# Edits at a Strand-and-Helix Interface: A Minibinder Against a Transcriptional Regulator

The target was a helix-turn-helix transcriptional regulator from Bacillales, possibly represented here by one domain only.

Target sequence: MSFDYVDSAGHISSRKIEPYRVVFKESSWYLQGYCVEKMDYRIFKLARMSKLQVLRETFESRDFSPLPMDGRDWMNQDWVAVTIRIDLSVMDKVIERFGEGNVISVEGNTCLATYPIIHNQYGYDTLLRFGDKCEIVGPSEVRDGFRHYVRKILAKYEK

Starting binder, 63 residues: RHEYGIEFDEPKYKPFRPVILRMIKTYAENPGEEDAALQRFADTEEDPENRALLYEVLAEVRQ

Predicted starting complex, target first:
Amino acid sequence: MSFDYVDSAGHISSRKIEPYRVVFKESSWYLQGYCVEKMDYRIFKLARMSKLQVLRETFESRDFSPLPMDGRDWMNQDWVAVTIRIDLSVMDKVIERFGEGNVISVEGNTCLATYPIIHNQYGYDTLLRFGDKCEIVGPSEVRDGFRHYVRKILAKYEK
Amino acid sequence: RHEYGIEFDEPKYKPFRPVILRMIKTYAENPGEEDAALQRFADTEEDPENRALLYEVLAEVRQ
């Protein structure tokens, strides 16, 4: 589906989204969908949409783990500010995916920045797209959780 | 109860994907009149299973 969307700052942009989930909460409808350009799930308030069109009758479902929708915490999911070290060769892609982060420092071919990440498989998967060009520095529980997840993946390929 | 969600790929909702997309479009096209627009959409839906789902949605959002 496609639509024009007004962000919280009032800027209008065109979006192409694979719809995944719709939620009614606090008298408003929200669409969670996969944004192909951003390579990530995004949440949209239906009231901010215009010119909505269903572009395709079908698309191949992505085999992603969706964001939890356990009625308790959906809109207040535990976003954690993580510090990541980013190889400058992928900095444009990271900014495109996460927006401009709070850049802390630049050291050689890397920089440190802070981005909000959900502390679960979704957060880990969004960083894995950058391979070894992006490292979670902290907080330590996020870094350790990511390490554990990667070890589970590696185990599928072990000798 | 102020939260209600539909996951499109859940087996329970997968057959209803087309009507759910039309519901979303109806909502997005009728700002300020969403409740009335959804009522009209549900009342005019010919498929009894689709109509039952739409009435369930209306009941949930009107709580």

Every structure and every binding outcome described below was computed by a predictive model; none was measured in a laboratory.

## I24->M

Once I24->M was introduced, the binder became, by prediction, neither tighter nor weaker. The baseline therefore remained the starting design. Position 24 lay in the binder's first helix, where the isoleucine sat against the target's V22, on a strand, and L46, on a helix. The methionine kept both neighbors and reached two more, the target's M1 and L31. All of these are nonpolar, so either side chain suited the surroundings. The likely reading is that isoleucine already met the need for a greasy group here, and the extra reach added little.

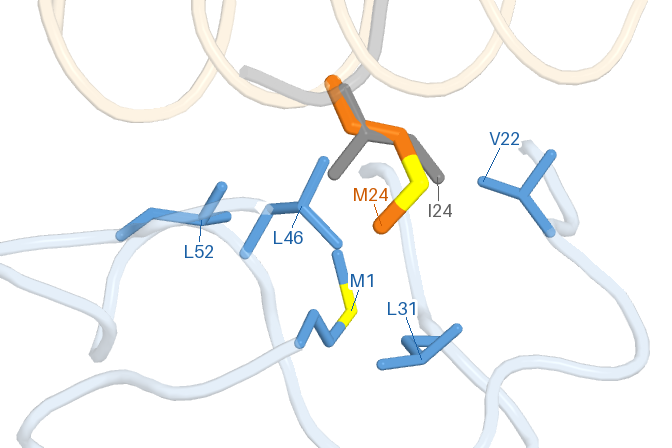
Close-up of I24->M, old side chain gray and new one orange, with the target's M1, V22, L31, L46 and L52 in blue. Each close-up shows one of several predicted models, with close polar atoms joined by dashes; some don't hold up in repeat predictions, and the text doesn't count them.

## R17->A

It would seem that R17->A left predicted affinity for the target where it was, and the baseline did not change. R17 sat in the first helix, with its long, positively charged side chain resting against the target's F59. Alanine, cut back to a single methyl group, had no lasting contact with the target. Elsewhere, the binder's F8 also lost its contact with the target's V22. That so much could go without a predicted cost suggests that the arginine's contact with F59 contributed little in this design.

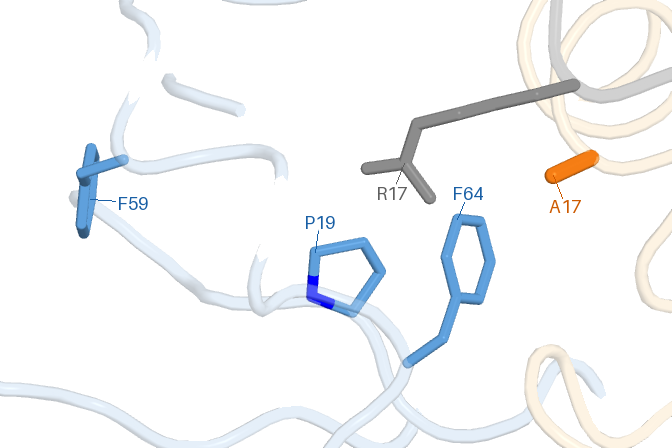
Close-up of R17->A, old side chain gray and new one orange, with the target's P19, F59 and F64 in blue.

## E29->M

Against the baseline, the E29->M mutant tied on predicted affinity, so the starting design was kept. E29 lay toward the end of the first helix, where it made only slight contact with the target's L52, a loop residue. On paper, a nonpolar methionine should suit a leucine better than a charged glutamate does. In the model, however, the methionine settled against no target residue at all. The position was probably too marginal for its chemistry to matter much.

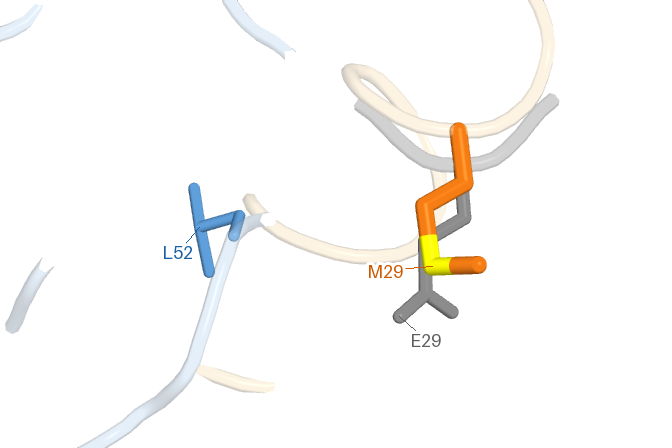
Close-up of E29->M, old side chain gray and new one orange, with the target's L52 in blue.

## E3->Q

Once E3->Q was introduced, the binder became neither tighter nor weaker in the prediction, and the baseline stood. E3 was on the binder's first strand. Its negative charge formed a salt bridge with the target's K25, while the side chain also lay against the target's V23. Glutamine is nearly the same size but carries no charge, so the salt bridge was lost and the contact with V23 remained. The tie suggests that this charge pair was worth little overall, perhaps because both charged groups must give up water to meet.

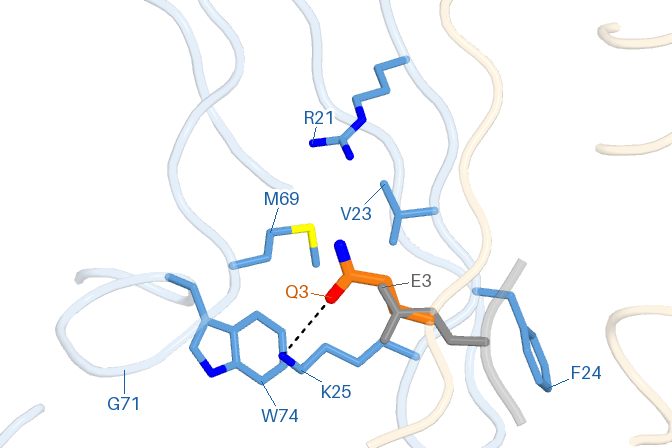
Close-up of E3->Q, old side chain gray and new one orange, with the target's R21, V23, F24, K25, M69, G71 and W74 in blue.

## D9->E with K25->Y

It would seem that D9->E and K25->Y together left predicted affinity for the target far lower. The pair was dropped and the baseline kept. In the baseline, D9 sat in a loop and only grazed the target's S61. The binder's K25, on the first helix, did more: its side chain hydrogen-bonded to the backbone of the target's L52 and lay against that residue. The mutant's placement on the target was too uncertain for any new contacts to be read. D9->E kept the negative charge and added a little length, whereas K25->Y replaced a flexible, positively charged chain with a bulky aromatic ring. The second is the more drastic change and so the likelier cause, but the two swaps were not separated.

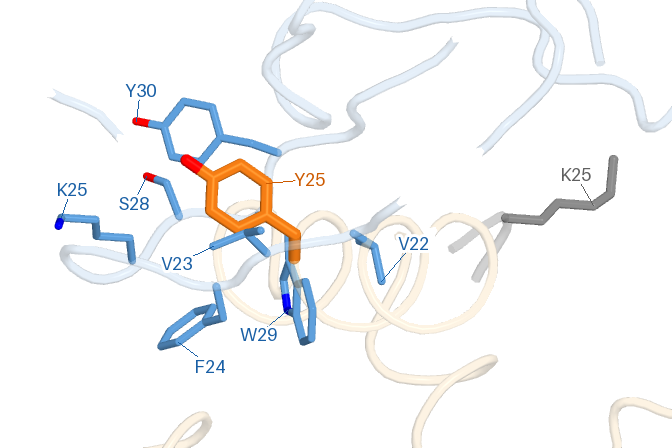
Close-up of K25->Y, laid onto the earlier design's pose, old side chain gray and new one orange, with the target's V22, V23, F24, K25, S28, W29 and Y30 in blue.

## Y4->F

Against the baseline, the Y4->F mutant tied on predicted affinity, and the baseline was unchanged. Y4 belonged to the first strand. Its backbone hydrogen-bonded with the backbone of the target's F24, and its ring rested on the target's W29. Phenylalanine differs from tyrosine only in lacking the hydroxyl group, and both contacts survived the swap. The hydroxyl was apparently dispensable, as might be expected where the side chain's partner was a large aromatic residue.

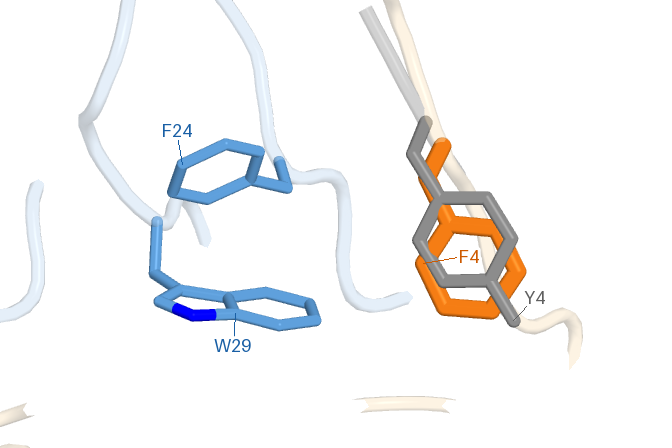
Close-up of Y4->F, old side chain gray and new one orange, with the target's F24 and W29 in blue.

## I24->P

Once I24->P was introduced, the binder became far weaker by prediction, and the baseline was retained. This was the helix position where isoleucine had touched the target's V22 and L46, and where methionine had been tolerated. With proline, the model no longer placed the binder reliably, so no contacts could be assigned. Proline is nonpolar too, but it lacks the backbone N–H that a helix uses for its internal hydrogen bonds, and its ring restricts the chain. The probable fault was damage to the helix that presents the neighboring contact residues.

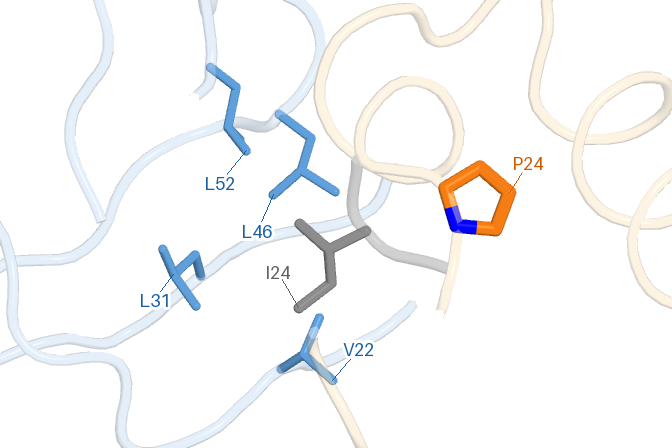
Close-up of I24->P, laid onto the earlier design's pose, old side chain gray and new one orange, with the target's V22, L31, L46 and L52 in blue.

## G5->R

It would seem that G5->R left predicted affinity for the target where it was, so the starting design remained the baseline. G5, on the first strand, has no side chain and only brushed the target's V22 and V23. The arginine gained a firmer contact with V23, but it also brought its positive charge close to the target's R21, which is positive as well. One plausible account is that the added contact and the repulsion between like charges roughly cancelled.

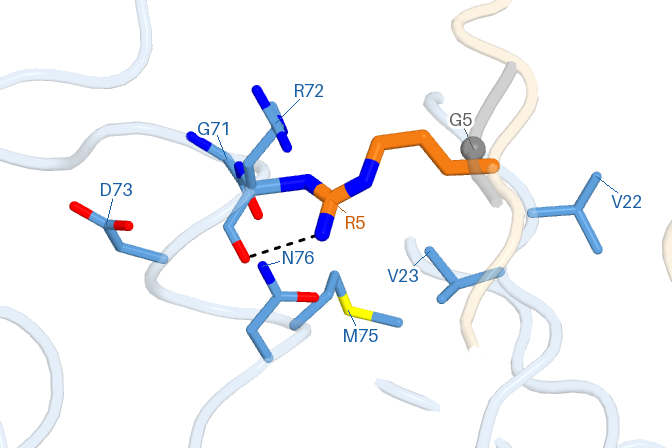
Close-up of G5->R, old side chain gray and new one orange, with the target's V22, V23, G71, R72, D73, M75 and N76 in blue.

## Y4->Q

Against the baseline, the Y4->Q mutant lost on predicted affinity and was set aside. The backbone hydrogen bond with the target's F24 persisted, as it had with phenylalanine. What disappeared was the side chain's contact with the target's W29. Glutamine is polar and has no ring, so it is a poor substitute beside a tryptophan. Since phenylalanine had tied at the same position, the loss probably came from giving up the aromatic group, not the hydroxyl.

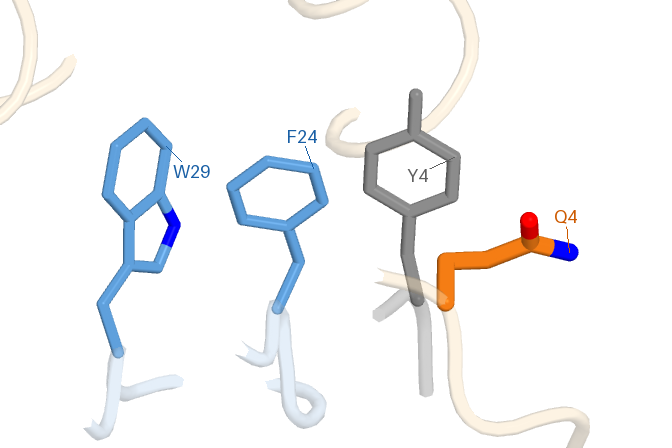
Close-up of Y4->Q, old side chain gray and new one orange, with the target's F24 and W29 in blue.

## E7->D with F8->M

Once E7->D and F8->M were introduced together, the binder became tighter by prediction, and this double mutant became the new baseline. E7, at the end of the first strand, had lightly touched the target's Y20, R21 and P66; aspartate, one carbon shorter, kept only the light touches on Y20 and R21. F8, in the loop that follows, had lain against the target's P19, Y20 and V22. Methionine held on to P19 and Y20, exchanged V22 for R21, and preserved the backbone hydrogen bond with Y20. The neighboring D9 also came to rest on Y20. Methionine's flexible, nonpolar chain may have fitted this edge better than a rigid ring, but the prediction does not show which swap earned the gain.

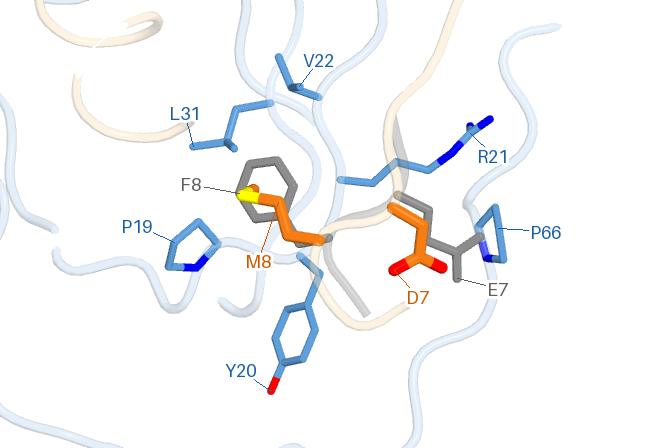
Close-up of F8->M and E7->D, old side chains gray and new ones orange, with the target's P19, Y20, R21, V22, L31 and P66 in blue.

## Y27->L

It would seem that Y27->L left predicted affinity for the target higher, and the mutant became the baseline. Y27, on the first helix, had sat against the target's W29 and L46. Leucine touched the same two residues with a smaller, wholly nonpolar side chain. Around it, the binder's L21 gained the target's M1, A28 gained M49, and P31 gained A47, while Y4 gave up its contact with W29. Leucine's lack of a polar hydroxyl probably suited these greasy neighbors, and its smaller size may have let the surrounding residues come closer.

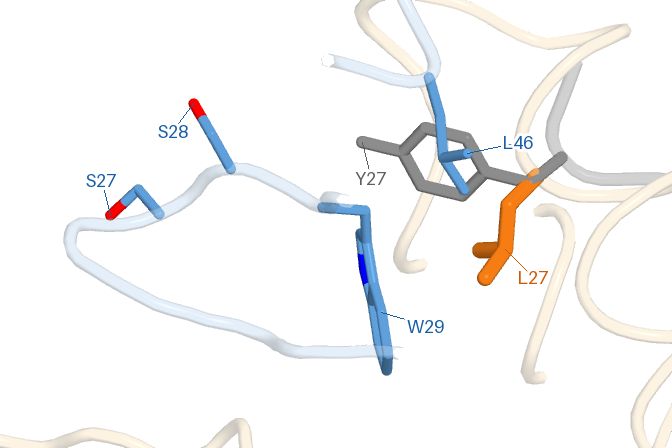
Close-up of Y27->L, old side chain gray and new one orange, with the target's S27, S28, W29 and L46 in blue.

## K25->R with L27->V

Against the baseline, the mutant carrying K25->R and L27->V tied on predicted affinity, so neither swap was kept. Arginine preserved the positive charge and the contact with the target's L52, but lost the hydrogen bond to that residue's backbone. Valine, smaller than leucine but equally nonpolar, still touched the target's W29 and L46. Further off, the binder's L38 gained W29 while L21 lost M1. Both swaps were conservative in character, which fits the small effect, though one could have masked the other.

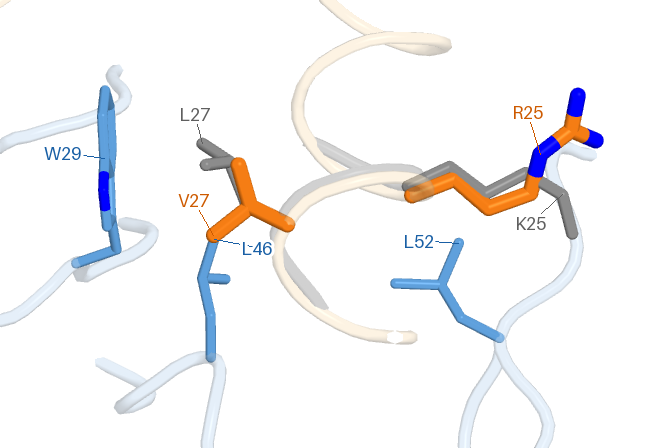
Close-up of L27->V and K25->R, old side chains gray and new ones orange, with the target's W29, L46 and L52 in blue.

## R1->S

Once R1->S was introduced, the binder became tighter by prediction, and the mutant was adopted as the baseline. R1 was the first residue of the chain, in a loop, and had no lasting contact with the target. Neither did the serine. The swap exchanged a long, positively charged side chain for a short, neutral one, but no contact accounts for the improvement, and its cause remains open.

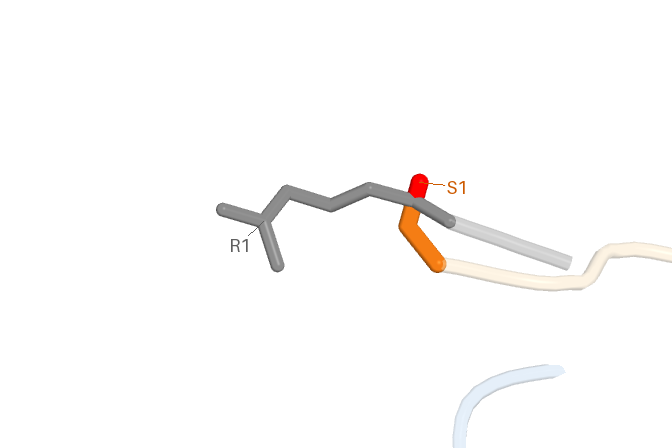
Close-up of R1->S, old side chain gray and new one orange, with no target residue close enough to be drawn.

## A28->S

It would seem that A28->S left predicted affinity for the target where it was, and the baseline held. A28, on the first helix, lay against the target's M49, a loop residue. Serine, which is only slightly larger, kept that contact, while the binder's I24 lost its touch on the target's M1. Serine's hydroxyl found no partner on the target, so the swap offered nothing obvious in return for its added polarity.

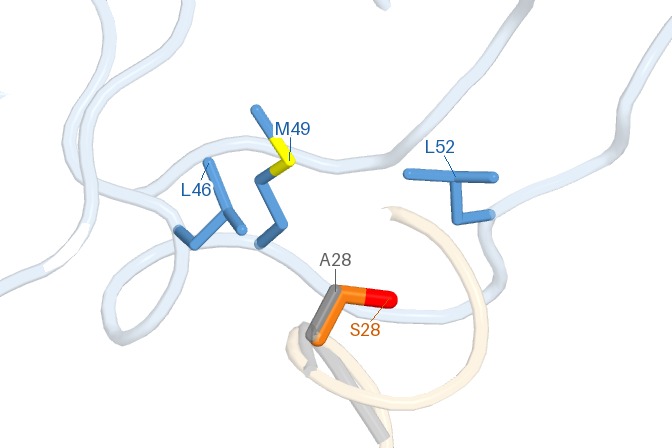
Close-up of A28->S, old side chain gray and new one orange, with the target's L46, M49 and L52 in blue.

## D7->S

Against the baseline, the D7->S mutant tied on predicted affinity and was not carried forward. D7 had only lightly touched the target's Y20 and R21. Serine gave up the negative charge but formed a hydrogen bond to R21. At the same time, the binder's I6 lost its side-chain contact with the target's V22. The new polar bond may simply have been offset by the lost nonpolar contact and the missing charge.

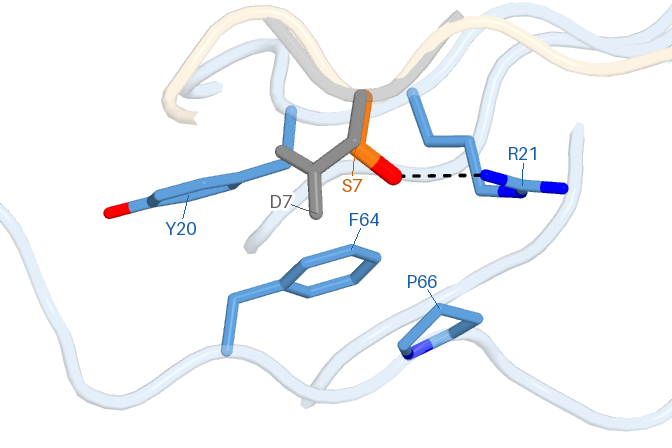
Close-up of D7->S, old side chain gray and new one orange, with the target's Y20, R21, F64 and P66 in blue.

## A28->V

Once A28->V was introduced, the binder became neither tighter nor weaker by prediction, and the baseline stayed in place. Valine's larger nonpolar side chain kept the target's M49 and added L46 and L52. Those gains had a price nearby: the binder's I24 lost M1, K25 lost its hydrogen bond to the backbone of L52, and P31 lost A47. The extra bulk probably improved contact at one point while disturbing it at others.

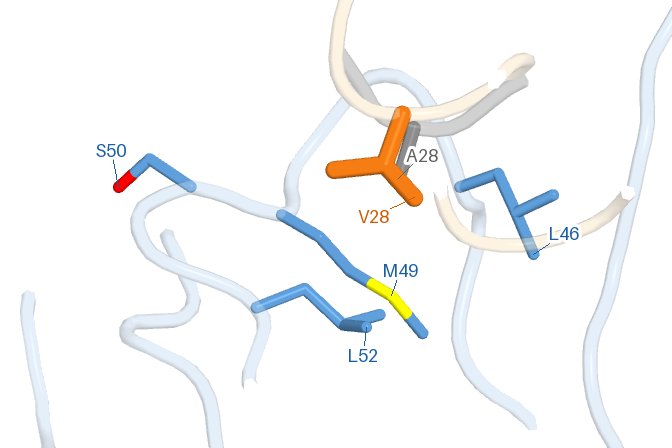
Close-up of A28->V, old side chain gray and new one orange, with the target's L46, M49, S50 and L52 in blue.

## Y4->E with R17->F

It would seem that Y4->E and R17->F together left predicted affinity for the target lower, so the baseline was retained. By this stage, Y4 touched the target only through its backbone hydrogen bond with F24, and glutamate kept that bond. R17 had come to hydrogen-bond, through its side chain, to the backbone of the target's P19; phenylalanine cannot do this and merely grazed P19. The binder's E3 gained M69, but M8 lost R21 and V57 lost W29. A lost polar bond and a new negative charge are both plausible causes, and the prediction cannot divide the blame.

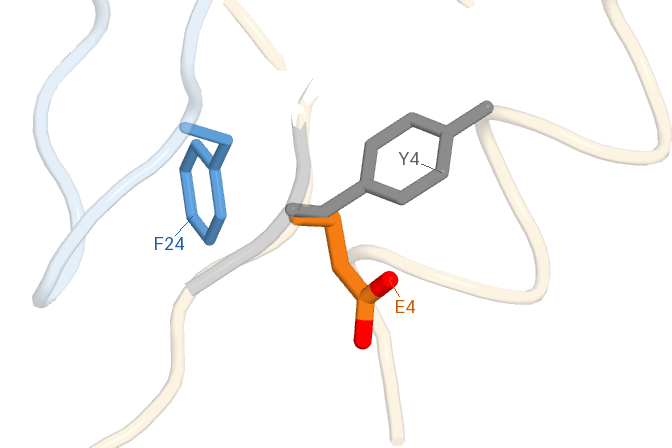
Close-up of Y4->E, old side chain gray and new one orange, with the target's F24 in blue.

## The resulting design

The best design overall was the R1->S mutant, which also carried E7->D, F8->M and Y27->L. It was predicted to bind far better than the starting design, with a confidently modelled interface.

Final binder: SHEYGIDMDEPKYKPFRPVILRMIKTLAENPGEEDAALQRFADTEEDPENRALLYEVLAEVRQ

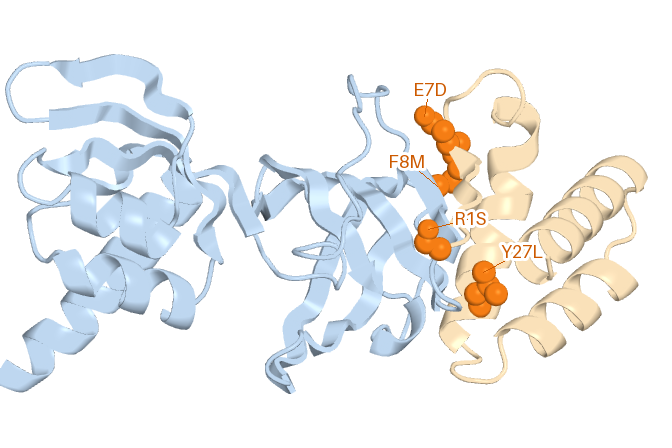
The whole final complex, target pale blue and binder pale orange, with the side chains that differ from the start shown as orange spheres.

## What this target wants from a binder

The predictions favored a binder that pairs its first strand with the target's strand around Y20, V22 and F24, and lays a nonpolar helix face over V22, W29 and L46. On that helix, position 24 called for a flexible or branched nonpolar side chain: isoleucine and methionine served equally, while proline was to be avoided. Position 27 favored leucine over tyrosine; valine was tolerated there alongside K25->R. Position 28 accepted alanine, serine or valine, so added bulk was no advantage.

At position 25, a positive charge beside L52 looked the safer choice, since tyrosine appeared only in a failing pair. On the strand, position 4 favored an aromatic residue, with tyrosine and phenylalanine equal and glutamine worse; glutamate also fell short, though only in company with R17->F. At position 8, methionine beside P19 and Y20 was part of a gain shared with E7->D.

Charge mattered less than might be expected: position 3 tolerated the loss of its salt bridge, and position 7 the loss of its negative charge. Position 17 tolerated alanine in the starting design, but once its arginine bonded to P19, keeping it seemed prudent. The benefit of serine at position 1 is best treated as a prediction without a known mechanism.